# Shaping a nanobody against a Vampirovibrio arsenate reductase family protein

The starting design is a nanobody that sits against a largely helical patch of an arsenate reductase family protein from Vampirovibrio, using both its binding loops (CDRs) and its framework.

Target sequence: MTLRFYGKKNCVTCQKAKAFLESQNVAFEELPIETQPPTAEILARLVDEANVKASLNSRSAIYKAKNLGQNLPDKSTALQLMLTDPNLIKRPVIMNDQGALYQGFDEASLKAFLRQS

Starting nanobody: QVQLQESGGGLVQPGGSLRLSCAASGSSVRITNAGWYRQAPGKQRELVAAINSHDQHYYADSVKGRFTISRDNAKNTVYLQMNSLKPEDTAVYYCTAILEGKAPLYWGQGTQVTVSS

Here is the predicted structure of the unmutated complex.
Amino acid sequence: MTLRFYGKKNCVTCQKAKAFLESQNVAFEELPIETQPPTAEILARLVDEANVKASLNSRSAIYKAKNLGQNLPDKSTALQLMLTDPNLIKRPVIMNDQGALYQGFDEASLKAFLRQS
Amino acid sequence: QVQLQESGGGLVQPGGSLRLSCAASGSSVRITNAGWYRQAPGKQRELVAAINSHDQHYYADSVKGRFTISRDNAKNTVYLQMNSLKPEDTAVYYCTAILEGKAPLYWGQGTQVTVSS
């Protein structure tokens, strides 16, 4: 099994997630999220309409410029913004070879995600 | 109250071209982000093109090289140039926009594009 790992070089959460995957002997292909982002179809499956905020990078320039903390977007808005401004996507995004998706990093939840593939 | 109005839809033969226009009314503020969605009968709505405030573009793979999104800031208008049209491009096309200083994504009412011999 080889995961797709959408991340960024200077992302602490990405570094922690990679270190964990390496400790579990899990192979992954790292893709730079800003130049090789998840597709629109992947983002549509990733973003939970009931909790769009969970998929947003609150530290991104676009999040601040659009004041998204006080004006949370709906799913369609978030997807459109993510596709022209990929830094808005909360990192990492991880996809297994069956297309299942995981976002962010928590050791217990990522370990559970690895078992289901 | 901001409203978006699409125009330029219609019936065209395969291989033909259409130019869709989208004008904002009810506001003097500039469009900073725009997108074009389409929905064919029985299919999910999809984003086919988008542009951000820095003129960075997104295009769905199905339209790359054939469609071009642009805007005219002086007219507060967004365009979609559609070349080399195929029957599978047949859909209702919706304009979307985010205005400077505003959070919501505004939606037009849609314009029908039919590509048929």

Target Gln80 lies at the centre, hydrogen-bonded to the nanobody's Tyr37, Thr96 and Ala34 backbone. Around it, CDR1 reaches target Lys66, CDR2 meets target Leu83, Thr84 and Asp85, and CDR3 rests on target Asn71, Thr77 and Leu81.

Every structure, gain, loss and tie here is computed rather than measured. Each design makes substitutions in the parent, the best nanobody so far. Residues belong to the nanobody unless marked as the target's.

## 1. What do Ala34 to Met, Ile98 to Leu and Ala103 to Val do?

Predicted binding is much weaker. In the parent, these positions meet target Gln80, Leu81 and Asn71, respectively. The variant has no reliable placement, so the loss cannot be traced to a particular contact.

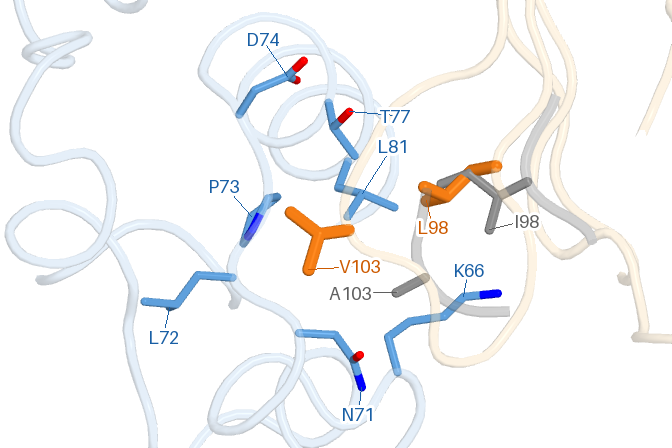
Ile98 to Leu and Ala103 to Val on the parent's pose near target Asn71 and Leu81, with old side chains gray, new ones orange and target residues blue. The close-ups each come from a single predicted structure, whose polar contacts are dashed; only those that persist from model to model count as bonds in the text.

## 2. What about Ala103 to Val alone?

Predicted binding is stronger, and this design becomes the parent. Alanine at this CDR3 position touches target Asn71, while valine also reaches target Leu68 and Pro73. Its extra methyl groups probably cover more of that nonpolar surface.

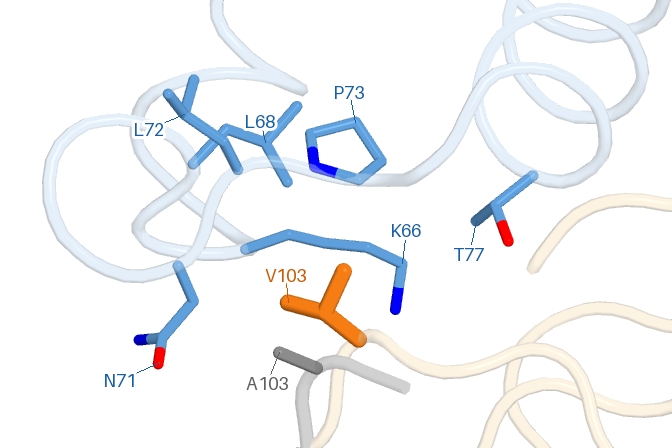
Ala103 to Val beside target Leu68, Asn71 and Pro73.

## 3. Does Ser28 to Thr matter?

Predicted binding is about the same, so the parent stays. Neither side chain at this CDR1 position keeps up a contact with the target.

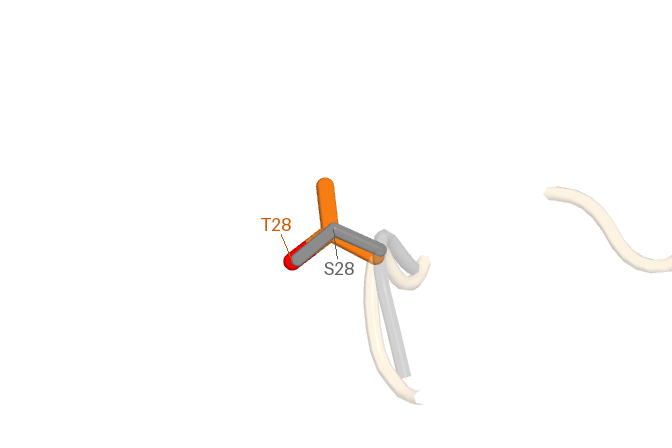
Ser28 to Thr, with no target residue close enough to draw.

## 4. How does Asn33 to His fare?

It makes predicted binding much weaker. In the parent's CDR1, Asn33 only grazes target Lys66, Leu81, Thr84 and Asp85. Histidine lies against that leucine and hydrogen-bonds to the aspartate, apparent gains that leave the loss unexplained.

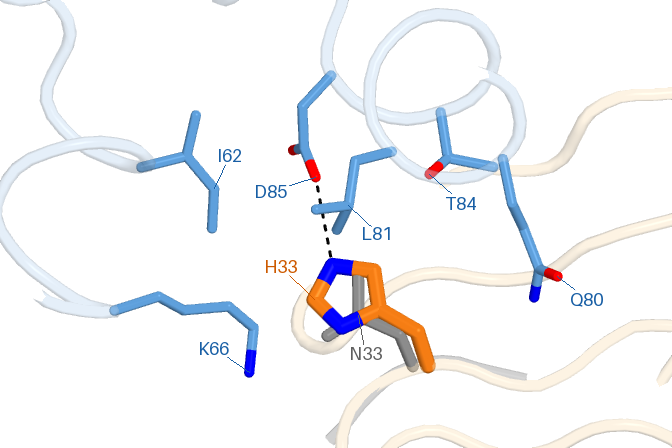
Asn33 to His among target Lys66, Leu81, Thr84 and Asp85.

## 5. What follows from Asn33 to Gly, Gln56 to Arg and Gly101 to Thr?

Much weaker predicted binding follows, with no dependable pose. The parent's Asn33 and Gln56 touch the target lightly, and Gly101 has no lasting contact. Adding and removing glycines may alter loop shape, but no substitution is isolated.

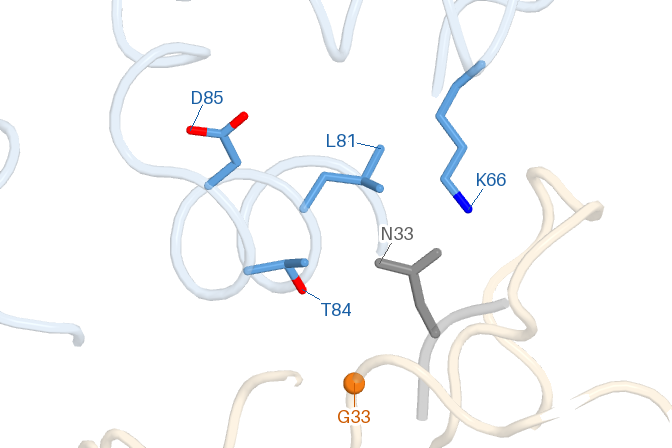
Asn33 to Gly near target Lys66, Leu81, Thr84 and Asp85.

## 6. How do Ala34 to Arg, Thr96 to Val and Leu105 to Ala combine?

Predicted binding is far weaker, and the placement is uncertain. Valine lacks the hydroxyl that Thr96 offers target Gln80, and alanine has less reach than Leu105 toward target Ser76 and Thr77. Either could contribute, as could arginine's bulk.

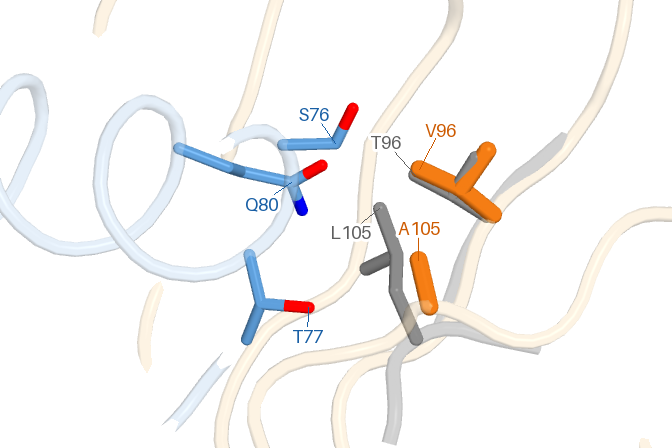
Leu105 to Ala and Thr96 to Val on the parent's pose, with target Ser76, Thr77 and Gln80.

## 7. What happens with Asn33 to Leu, Gly35 to Ala and Tyr58 to Ala?

The design is predicted to bind much more weakly. In the parent, Gly35 skims target Gln80 and Tyr58 rests on target Leu83. Added bulk in CDR1 might crowd the interface, but there is no trustworthy pose to check.

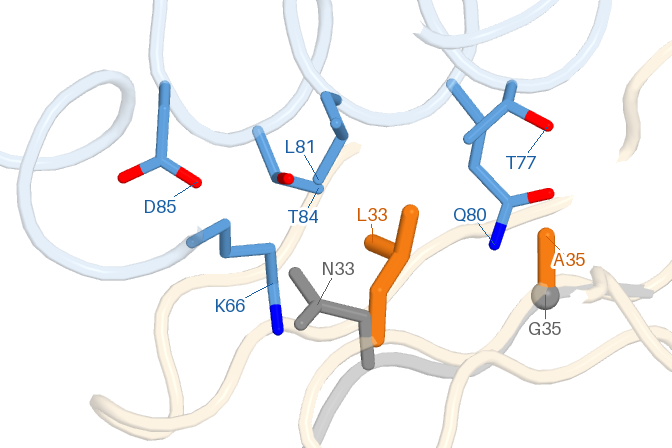
Asn33 to Leu and Gly35 to Ala on the parent's pose, near target Gln80, Leu81 and Thr84.

## 8. What does Asn52 to Arg change?

Predicted binding weakens sharply, leaving no clear pose. Asn52 in CDR2 hydrogen-bonds to target Asp85 and the backbone of target Thr84. Although arginine's charge complements aspartate, it is probably too long to reproduce this close fit.

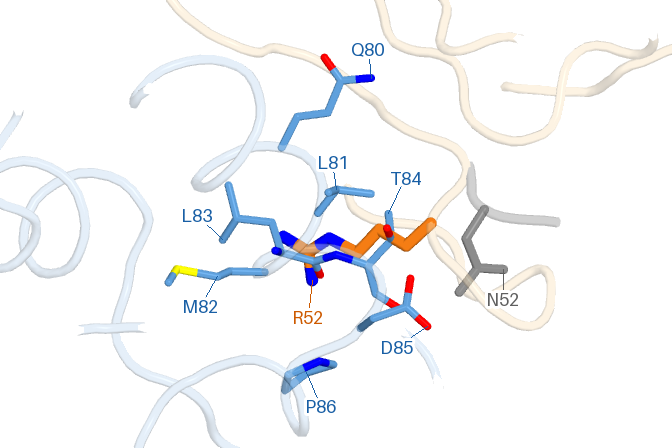
Asn52 to Arg on the parent's pose, beside target Thr84 and Asp85.

## 9. Where does Thr32 to Leu lead?

It leads to weaker predicted binding. Leucine still touches target Lys66 but loses threonine's hydrogen bond, a plausible cost. Elsewhere, Asn33 gains hydrogen bonds to target Gln80 and Thr84, while Ala34 loses its backbone bond and Val103 leaves target Leu68 and Pro73.

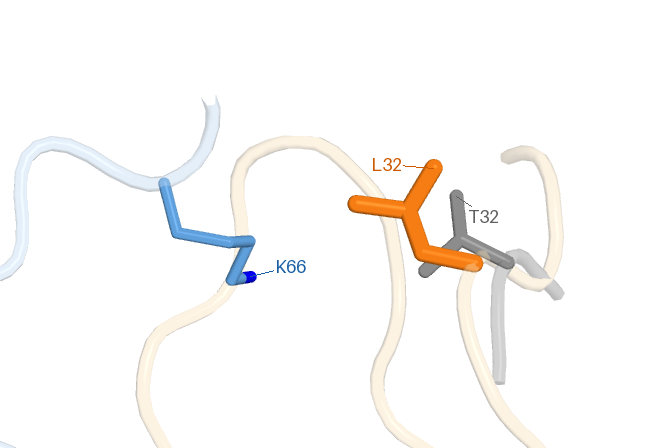
Thr32 to Leu beside target Lys66.

## 10. What comes of Thr32 to Ile, Ile98 to Asn and Pro104 to Arg?

Predicted binding is much weaker, and the nanobody cannot be placed reliably. Losing the hydroxyl facing target Lys66 may hurt, as may a polar replacement for Ile98 against target Thr77 and Leu81. The parent's Pro104 only brushes target Thr77.

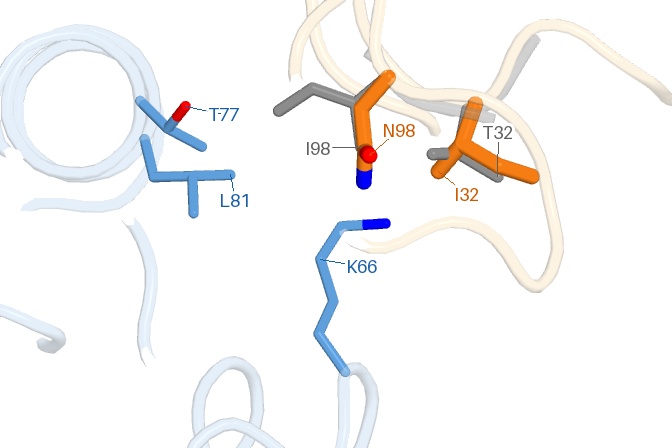
Ile98 to Asn and Thr32 to Ile on the parent's pose, with target Lys66, Thr77 and Leu81.

## 11. How about Thr32 to Val, Gly35 to Leu and Pro104 to Phe?

Together they give far weaker predicted binding and a different pose. Position 32 loses its bond to target Lys66, position 35 moves from target Gln80 toward Leu83, and Phe104 lands on target Arg45. The original arrangement may lack room for the larger side chains.

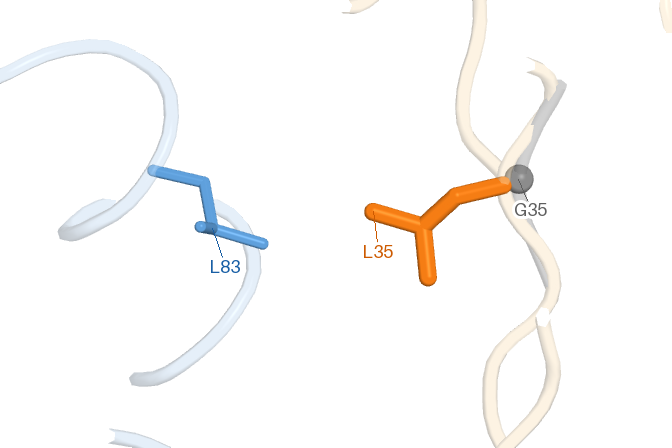
Gly35 to Leu near target Leu83, with the parent laid onto the new pose.

## 12. What is the effect of Pro104 to Leu?

Predicted binding barely moves, and proline stays. Leucine gives up a glancing contact with target Thr77, and Glu46 comes near the like-charged target Glu41, with little net effect.

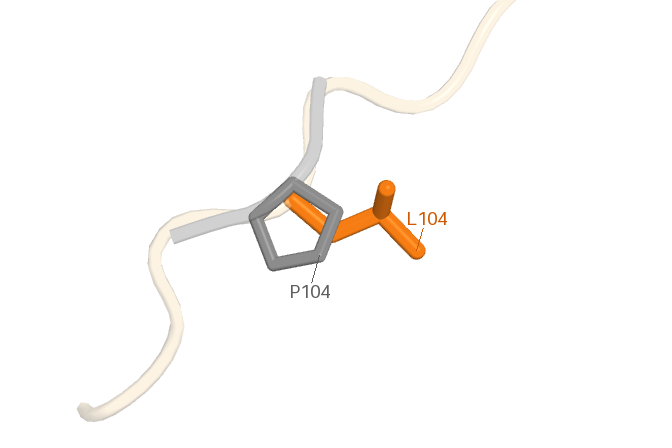
Pro104 to Leu, with no target residue within drawing range.

## 13. What do Ala34 to Met, Asn52 to Ser and Val103 to Leu bring?

They bring much weaker predicted binding and a shifted pose. Positions 34 and 37 lose their hydrogen bonds to target Gln80, and Ser52 lacks asparagine's bonds to target Thr84 and Asp85. Leu103 finds target Leu72 and Thr77, which apparently cannot compensate.

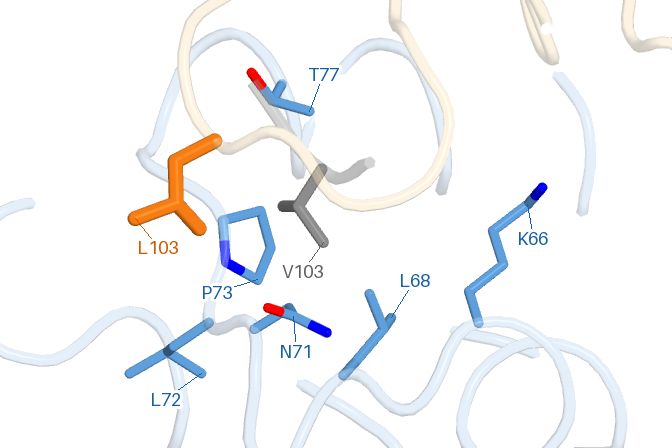
Val103 to Leu among target Asn71, Leu72 and Thr77.

## 14. Does Tyr58 to Lys make a difference?

Predicted binding is essentially unchanged, so the parent is kept. Tyrosine in CDR2 presses against target Leu83, whereas lysine only skims target Pro37, Leu83 and Thr84. Framework Leu47 now meets target Leu83, perhaps making up for the ring.

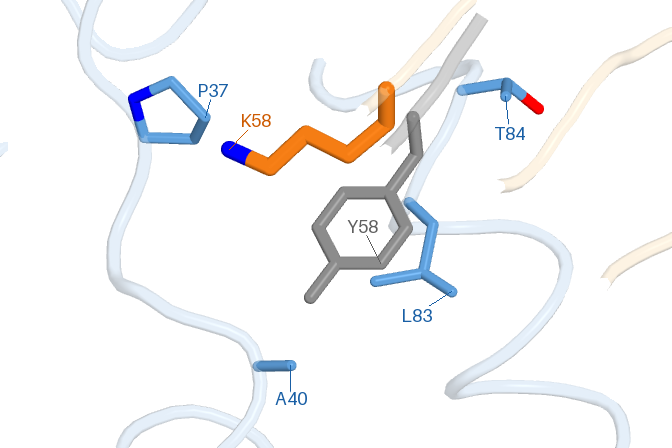
Tyr58 to Lys near target Pro37, Leu83 and Thr84.

## 15. How do Tyr58 to Arg, Ile98 to Leu and Val103 to Ile fare?

Predicted binding is far weaker, with no convincing pose. In the parent, these positions cover nonpolar target residues including Leu83, Leu81 and Pro73. Ile98 to Leu also appears in design 1, which makes it a suspect, though it is not tested alone.

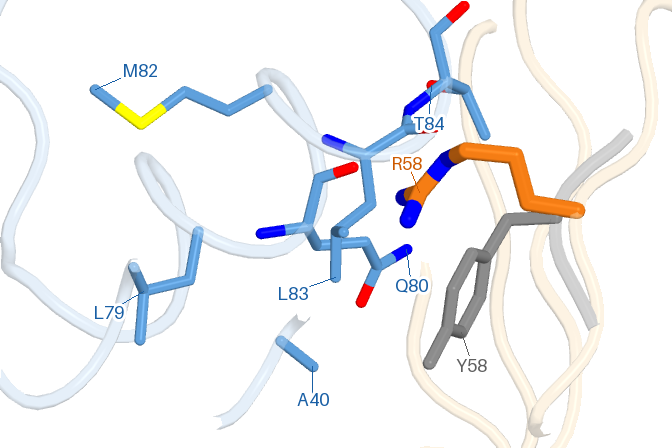
Tyr58 to Arg on the parent's pose, near target Leu79, Leu83 and Thr84.

## 16. What happens with Ser53 to Asp, Gln56 to Arg and Lys102 to Ser?

Predicted binding is stronger, and all three carry forward. Where Gln56 grazes target Thr84 and Asp85, the longer arginine lies along target Thr84 and Pro86 and hydrogen-bonds to the backbone of target Glu34. Position 102, previously unengaged, bonds through its backbone to target Lys66. Position 53 has no stable contact either way. The new contacts plausibly help, but the credit belongs to the set.

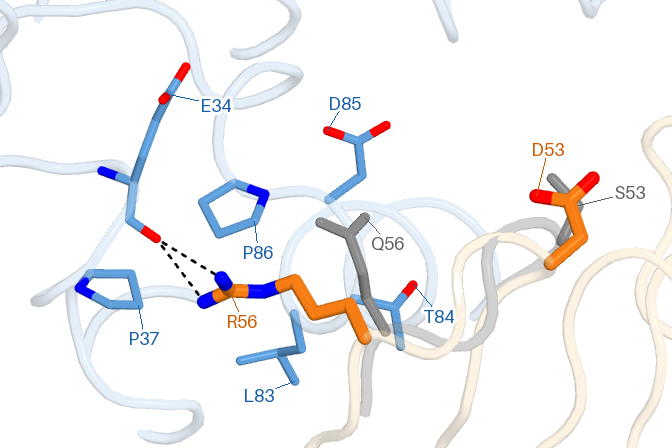
Gln56 to Arg and Ser53 to Asp, with target Glu34, Thr84 and Pro86.

## 17. What does Tyr58 to Gly do?

It gives stronger predicted binding and is kept. Glycine retains only a faint contact with target Leu83. Tyr37 settles against target Ser76 and bonds to its backbone, while Leu47 reaches target Leu79. Hydrogen bonds from Tyr37 to target Gln80 and from Asn52 to target Thr84 are lost. Removing the side chain may let the framework seat better, which the long lysine might not allow.

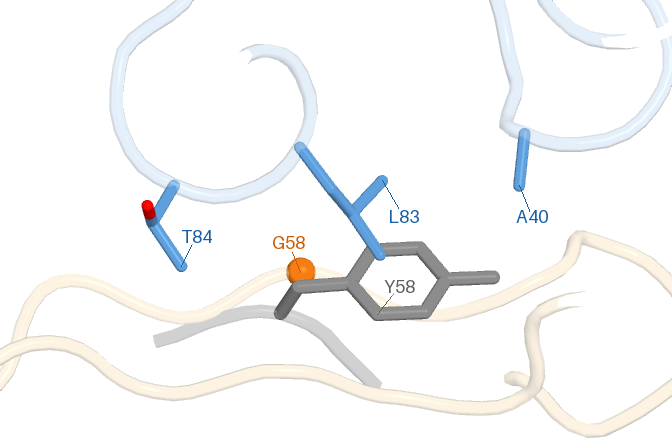
Tyr58 to Gly near target Ala40, Leu83 and Thr84.

## What this target wants

Design 17 is the best overall, with much stronger predicted binding than the start. It carries Ser53 to Asp, Gln56 to Arg, Tyr58 to Gly, Lys102 to Ser and Ala103 to Val.

Final nanobody: QVQLQESGGGLVQPGGSLRLSCAASGSSVRITNAGWYRQAPGKQRELVAAINDHDRHGYADSVKGRFTISRDNAKNTVYLQMNSLKPEDTAVYYCTAILEGSVPLYWGQGTQVTVSS

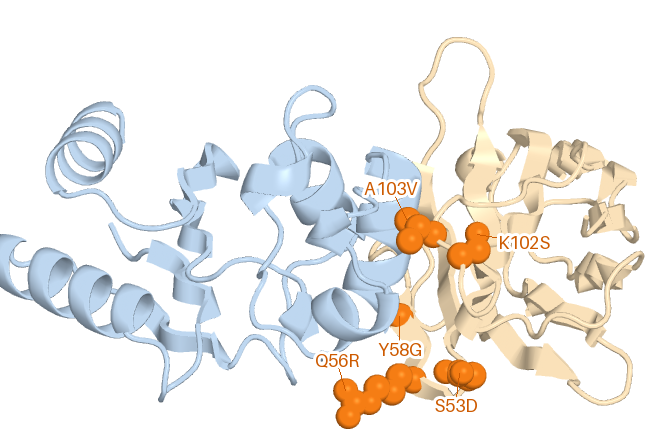
The final complex, with the target pale blue, the nanobody pale orange and side chains that differ from the start as orange spheres.

The predictions favor compact polar residues facing the target's polar groups. In the final design, Thr32 hydrogen-bonds to target Lys66, Asn33 to target Gln80 and Thr84, and Thr96 to target Gln80, while Asn52 rests on target Thr84. Framework Asp61 and Ser62 add bonds to target Glu41.

Nonpolar side chains supply the packing: Val103 on target Leu68 and Pro73, Ile98 on target Thr77 and Leu81, and Leu47 on target Leu79 and Leu83. Tyr37, Leu105 and Trp107 gather at target Ser76. Valine at 103 and glycine at 58 each improve predicted binding as single substitutions, while Asp53, Arg56 and Ser102 are favored as a group.

The predictions argue against leucine at 32, histidine at 33 and arginine at 52. Enlarging positions 34 or 35 and replacing Ile98 also look risky, although that evidence comes only from combined substitutions.